User: The target is a thioredoxin domain-containing protein from Cytophagales.

Target sequence: MKSPHANYKKTIGLTFALLLWMGIHMATAQEIQVIKYEELNQIIQKQDGKTRVINFWATWCAPCVKELPQFEALYEKYKNKNTEVILVSMDFADQLDAKVKKFAAKKNLKSTLYLLDETDYNSFIDKIDPAWSGAIPATLMIRSKTNTRIFIEKEFKEGELEKVYLNFIN

Starting minibinder: LVEEVKEILDEVKKNIEKALDYGDKLEKLVKEHFKGAGEDGAFALEIVQKMKKAKSPKEARMFLQFLYEFLEYVREKAQ

In silico complex, binder last:
């Protein structure tokens, strides 16, 4: 027995499923969490066997922006191979948060994004790496499985990020 | 302005302690260059003020690097 009400229920079910699917996509959209160094250090020190590629950048840093596609490509290629790619914005939180959000949306950034809102720059720069000048772009790679790390203060040439990453994890 | 900031940055790379010496000079240069309270001028001055309040030469150098990169960004935007 097929009634018009049965077709209506199927139509409602399809509409509801589409709205849930769209809502799930919106819930997974890039969201930028504002963190302090203590929270960043918890990520750096995490002992879950993962490899982490952490990039320090800013929207007003041309060499930083130029290399971002390499980090996005690394994320897409290795996200299912025990690797996290993390973008840490050094933009100032009080005036540039909307700029970072607009930039991330415009560039469709898929990697995990944080904005570092730290007021004690003297302390955290040395804790990241004693040789770091504070200049960006800079990249920290961490392998918790072997408790190893490298720190790289430079703009990566085309294709260079993946070569460095692969050498680091072998 | 970019070239002047680059020269200062190069001097600071040779001797990091000099990073504490350039705050007043940089403030003057930024104010003269922007001549007003444009968004870019205000942000450049904010970077200089953070540099002048730096607690160490390394912190001051970081803000000097930020200033240099921001001024390059502004120059590229104007072209």

All structures and outcomes here come from computed models rather than measurements.

In the first round, does leucine in place of the binder's Lys58 help or hurt?

Reply: It hurts predicted binding. Lysine lies against target Ile125, forms a salt bridge with Asp126 and hydrogen-bonds to the backbone of Pro130 and Trp132. Leucine only grazes target Asn122 and Asp126. A new hydrogen bond from binder Glu69 to the backbone of target Ile136 apparently cannot compensate.

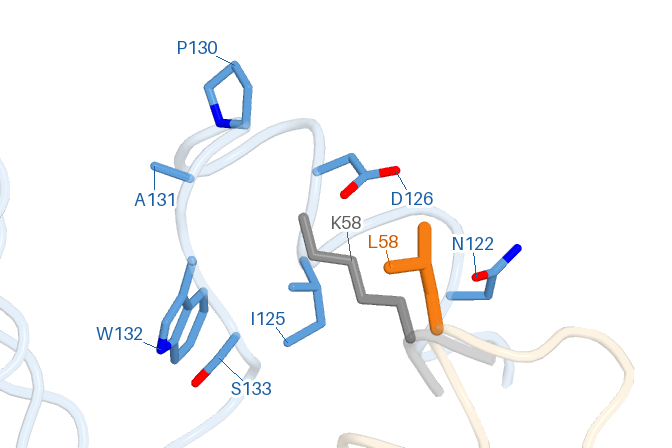
Leucine (orange) in place of Lys58 (gray), with target residues including Asp126, Pro130 and Trp132 in blue. Here and below, any dashes link polar atoms that lie close in one sampled model; only those that persist from model to model count as bonds in the text.

User: Which way does binding move with glutamine in place of Phe43 and histidine in place of Met62?

Reply: Downward, as modelled. Phe43 touches target Trp60, Phe92 and Leu96, while Met62 meets target Tyr121, Ile125 and Gly134. The variant cannot be placed reliably. Polar groups may suit these greasy patches poorly, but neither swap can be blamed alone.

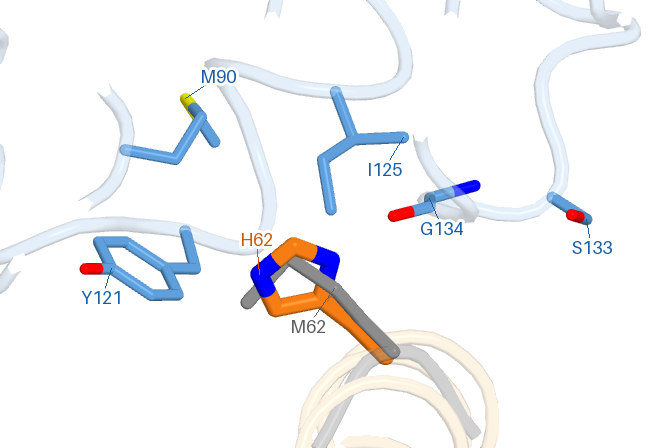
Histidine in place of Met62, with target Tyr121, Ile125 and Gly134.

User: Does leucine in place of Met62 weaken the interaction?

Reply: Yes, it is predicted to. Leucine reaches the same target residues, but binder Glu59 loses target Tyr121, while binder Tyr73 gains target Ala62. Flexible, unbranched methionine may simply fit better.

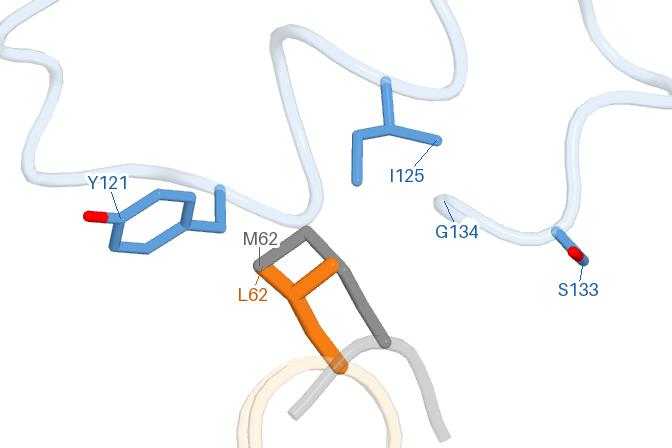
Leucine in place of Met62, with target Tyr121, Ile125 and Gly134.

User: Claim: isoleucine in place of Lys50 beats the incumbent, still the starting design. Agree or disagree?

Reply: Disagree; predicted binding is far worse. Lys50, on helix 3, rests against target Phe92. Isoleucine leaves the binding arrangement uncertain, and that old contact hardly explains so large a loss.

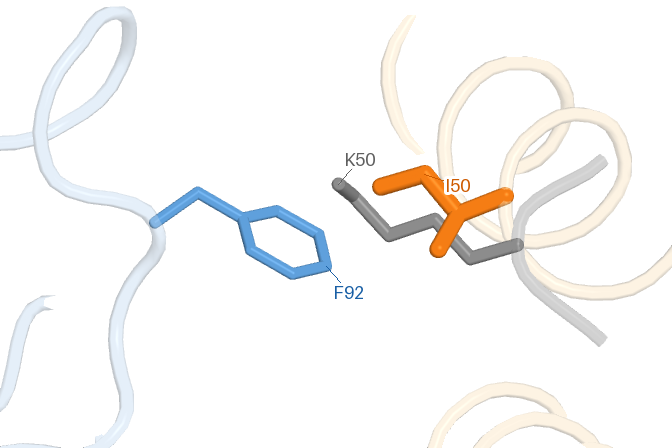
Isoleucine in place of Lys50, with target Phe92.

User: Is phenylalanine in place of Ile47 a gain or a loss?

Reply: Seemingly a wash in the predictions. The ring keeps this helix 3 position against target Phe92 and also reaches Trp60, without evident benefit. The incumbent stays.

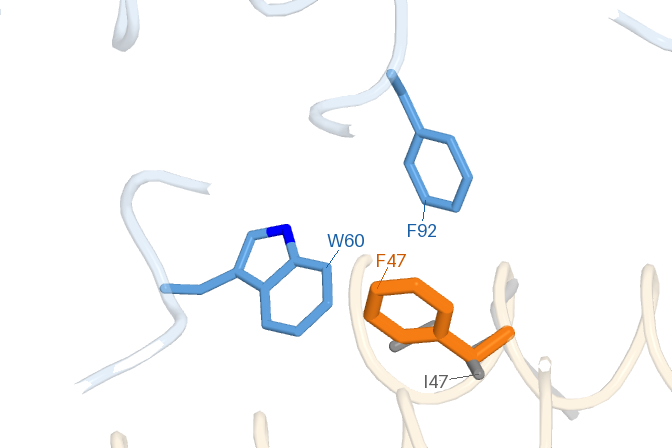
Phenylalanine in place of Ile47, with target Trp60 and Phe92.

User: Any binding penalty from proline in place of Phe66?

Reply: Yes, a large predicted one. Phe66 nestles against target Trp60, Met90 and Ile136, and no dependable complex emerges with proline. It removes the aromatic ring and probably distorts helix 4, which carries much of the interface.

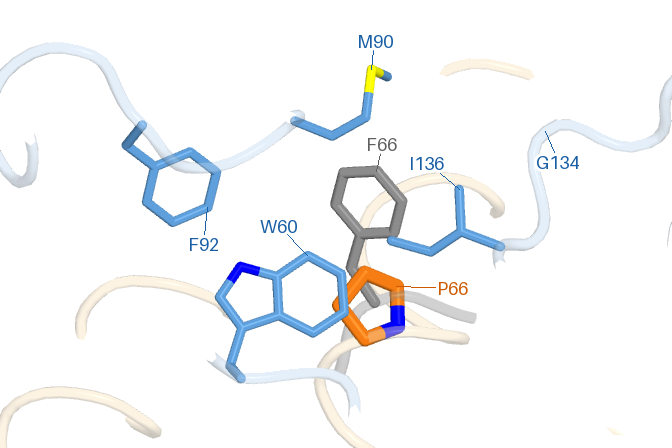
Proline in place of Phe66, with target Trp60, Met90 and Ile136.

User: Do arginine in place of Glu46 and tryptophan in place of Phe66 help or hurt?

Reply: They help predicted binding greatly, making this the incumbent. Glu46 sits near the like charge of target Asp94; arginine forms a salt bridge there and still touches Phe92. Binder Trp66 keeps target Trp60 and Met90, trades Ile136 for Phe92 and Tyr121, and hydrogen-bonds to the Gly134 backbone, which phenylalanine's ring cannot do. Binder Gln65 also gains a hydrogen bond to target Ser133, while binder Ile47 leaves target Phe92. Both swaps look useful, but their shares cannot be separated.

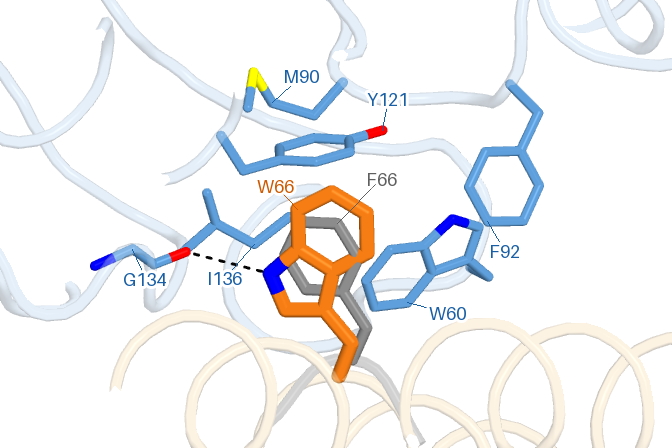
Tryptophan in place of Phe66, with target Trp60, Met90, Phe92, Tyr121 and Gly134.

User: Which way does binding move with asparagine in place of Met62?

Reply: Sharply downward in the predictions, with no trustworthy placement. Short, polar asparagine probably cannot cover target Tyr121 and Ile125 as methionine does.

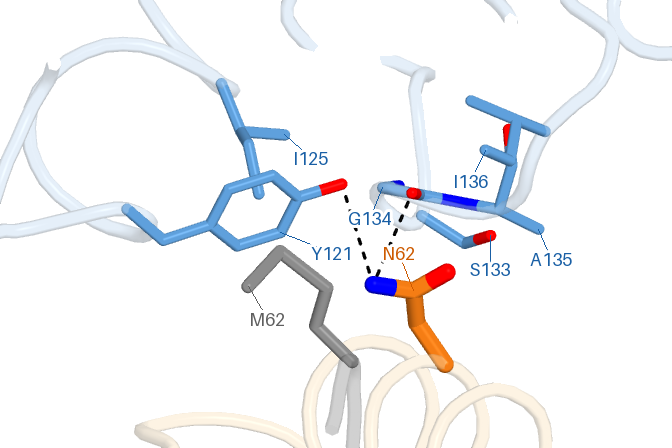
Asparagine in place of Met62, with target Tyr121, Ile125 and Gly134.

User: Does tyrosine in place of Phe70 weaken the interaction?

Reply: No, the modelled interaction is essentially unaffected. Either ring leans from helix 4 onto target Trp60, and the hydroxyl seems to add nothing. Phe70 stays.

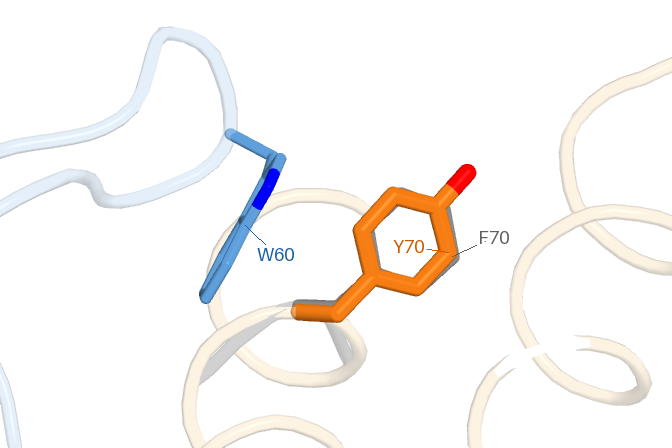
Tyrosine in place of Phe70, with target Trp60.

User: Claim: asparagine in place of Ser56, with isoleucine in place of Trp66, beats the incumbent. Agree or disagree?

Reply: Disagree; it is expected to bind far worse, and its docking is uncertain. The binder's loop residue Ser56 hydrogen-bonds to target Asn122. Isoleucine lacks tryptophan's broad ring and its donor for target Gly134, a plausible cost, though either swap could contribute.

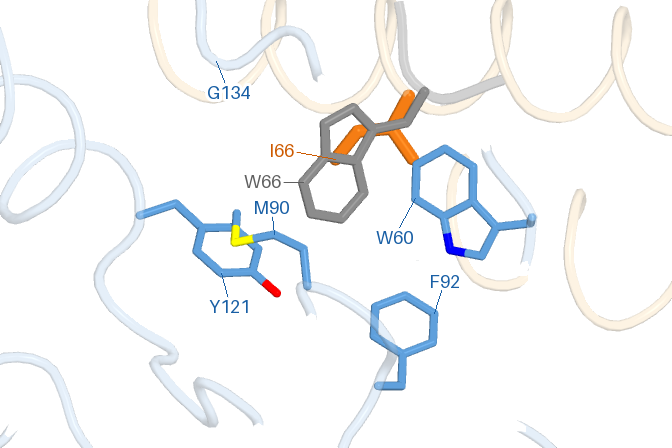
Isoleucine in place of Trp66, with target Trp60, Met90 and Gly134.

User: Is leucine in place of Tyr68 a gain or a loss?

Reply: Seemingly a gain in predicted binding, and Leu68 joins the incumbent. Neither side chain steadily touches the target, so the effect is probably indirect. Along the same helix, binder Lys58 gains a hydrogen bond to the backbone of target Pro130, and binder Glu59 and Glu69 reach target Asn122 and Cys61, respectively.

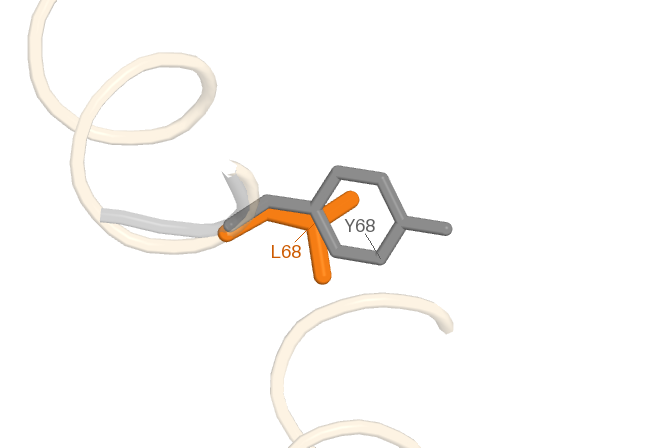
Leucine in place of Tyr68, with no target residue near enough to show.

User: Any penalty from tryptophan in place of Phe70?

Reply: Yes, a predicted penalty. It still touches target Trp60, but binder Tyr73 no longer does. Binder Glu39 loses its salt bridge to target Lys99, and binder Glu59 leaves target Asn122. The extra bulk may shift the interface, outweighing a new hydrogen bond from binder Glu69 to the backbone of target Ala62.

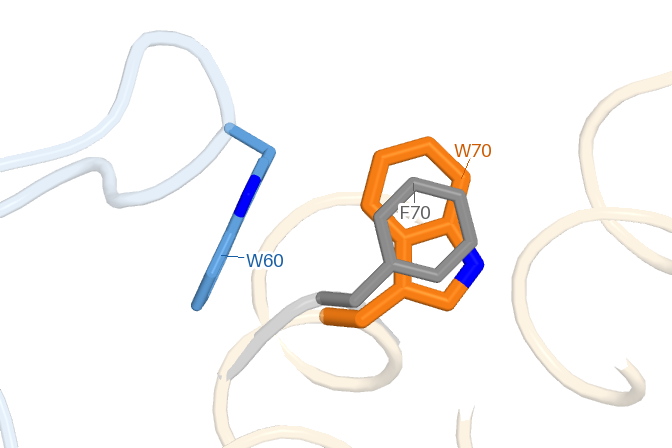
Tryptophan in place of Phe70, with target Trp60.

User: Do glycine in place of Glu59 and tyrosine in place of Phe70 help or hurt?

Reply: They hurt, by prediction. Glu59 lies against target Tyr121 and Asn122; glycine merely brushes the latter, and binder Trp66 also loses target Tyr121. Tyrosine keeps target Trp60 and is neutral alone in an earlier round, so glycine, which can also loosen helices, is the likelier cause.

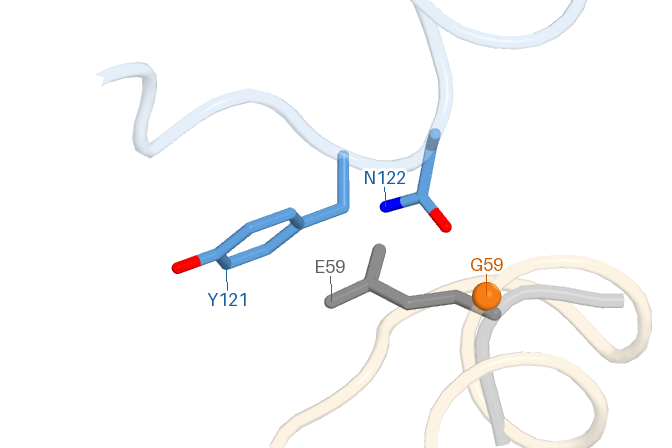
Glycine in place of Glu59, with target Tyr121 and Asn122.

User: Which way does binding move with threonine in place of Glu69?

Reply: Upward, as computed, so the incumbent takes Thr69. It keeps target Trp60 and Cys61 and gives up Pro63. The contacts do not explain the gain, though an uncharged side chain may suit this nonpolar patch better.

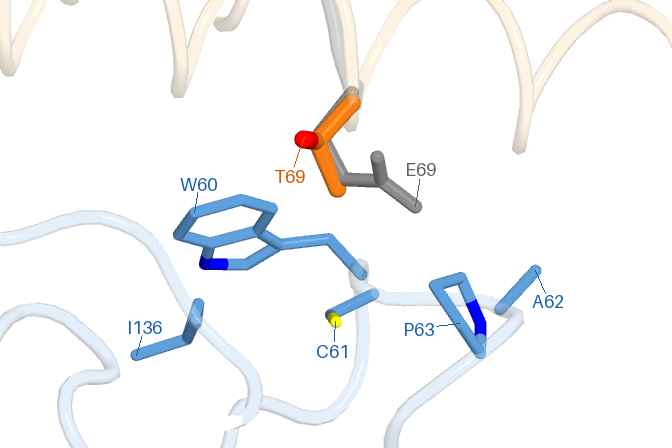
Threonine in place of Glu69, with target Trp60, Cys61 and Pro63.

User: Do valine in place of Arg61 and serine in place of Thr69 weaken the interaction?

Reply: Yes, the modelled interaction weakens. Valine loses arginine's faint touch on target Ser133, while serine keeps target Trp60 but loses Cys61. Threonine's methyl group may matter, though this round isolates neither swap.

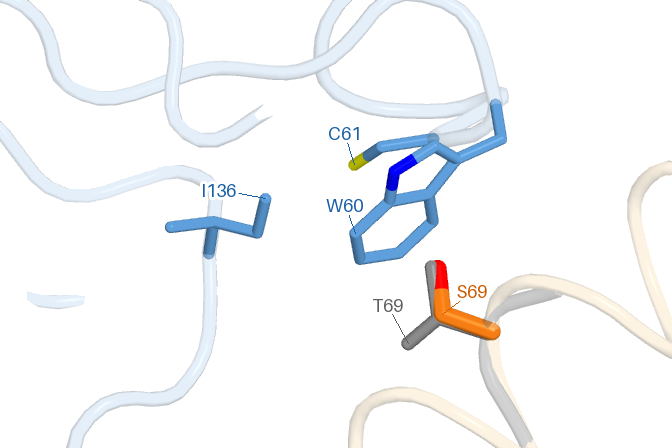
Serine in place of Thr69, with target Trp60 and Cys61.

User: Which design is best overall?

Reply: The one carrying Arg46, Trp66, Leu68 and Thr69, with a confidently modelled interface and far better predicted binding than the start.

Final sequence: LVEEVKEILDEVKKNIEKALDYGDKLEKLVKEHFKGAGEDGAFALRIVQKMKKAKSPKEARMFLQWLLTFLEYVREKAQ

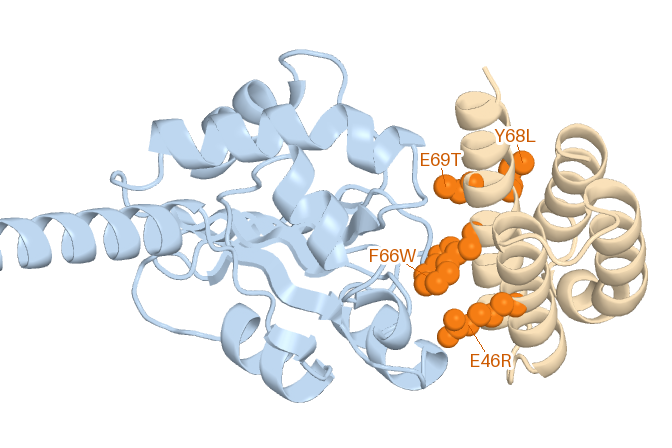
The final complex, with the target pale blue, the binder pale orange and side chains that differ from the start as orange spheres.

User: What does this target want from a binder?

Reply: The predictions favor a largely aromatic face on helices 3 and 4. Binder Phe43, Phe63, Trp66, Phe70 and Tyr73 together cover target Trp60, Met90, Phe92 and Tyr121, with flexible binder Met62 against target Ile125 and compact binder Thr69 beside target Cys61. Around that core they favor complementary charges: binder Glu39, Arg46, Lys58 and Glu76 opposite target Lys99, Asp94, Asp126 and Lys66, respectively.

They also favor keeping the binder's Lys50 and Glu59, with leucine at 68, outside the contact surface. They argue against branched or polar replacements for Met62, proline at 66, tryptophan at 70, and trading Lys50 or Lys58 for a branched hydrophobic side chain.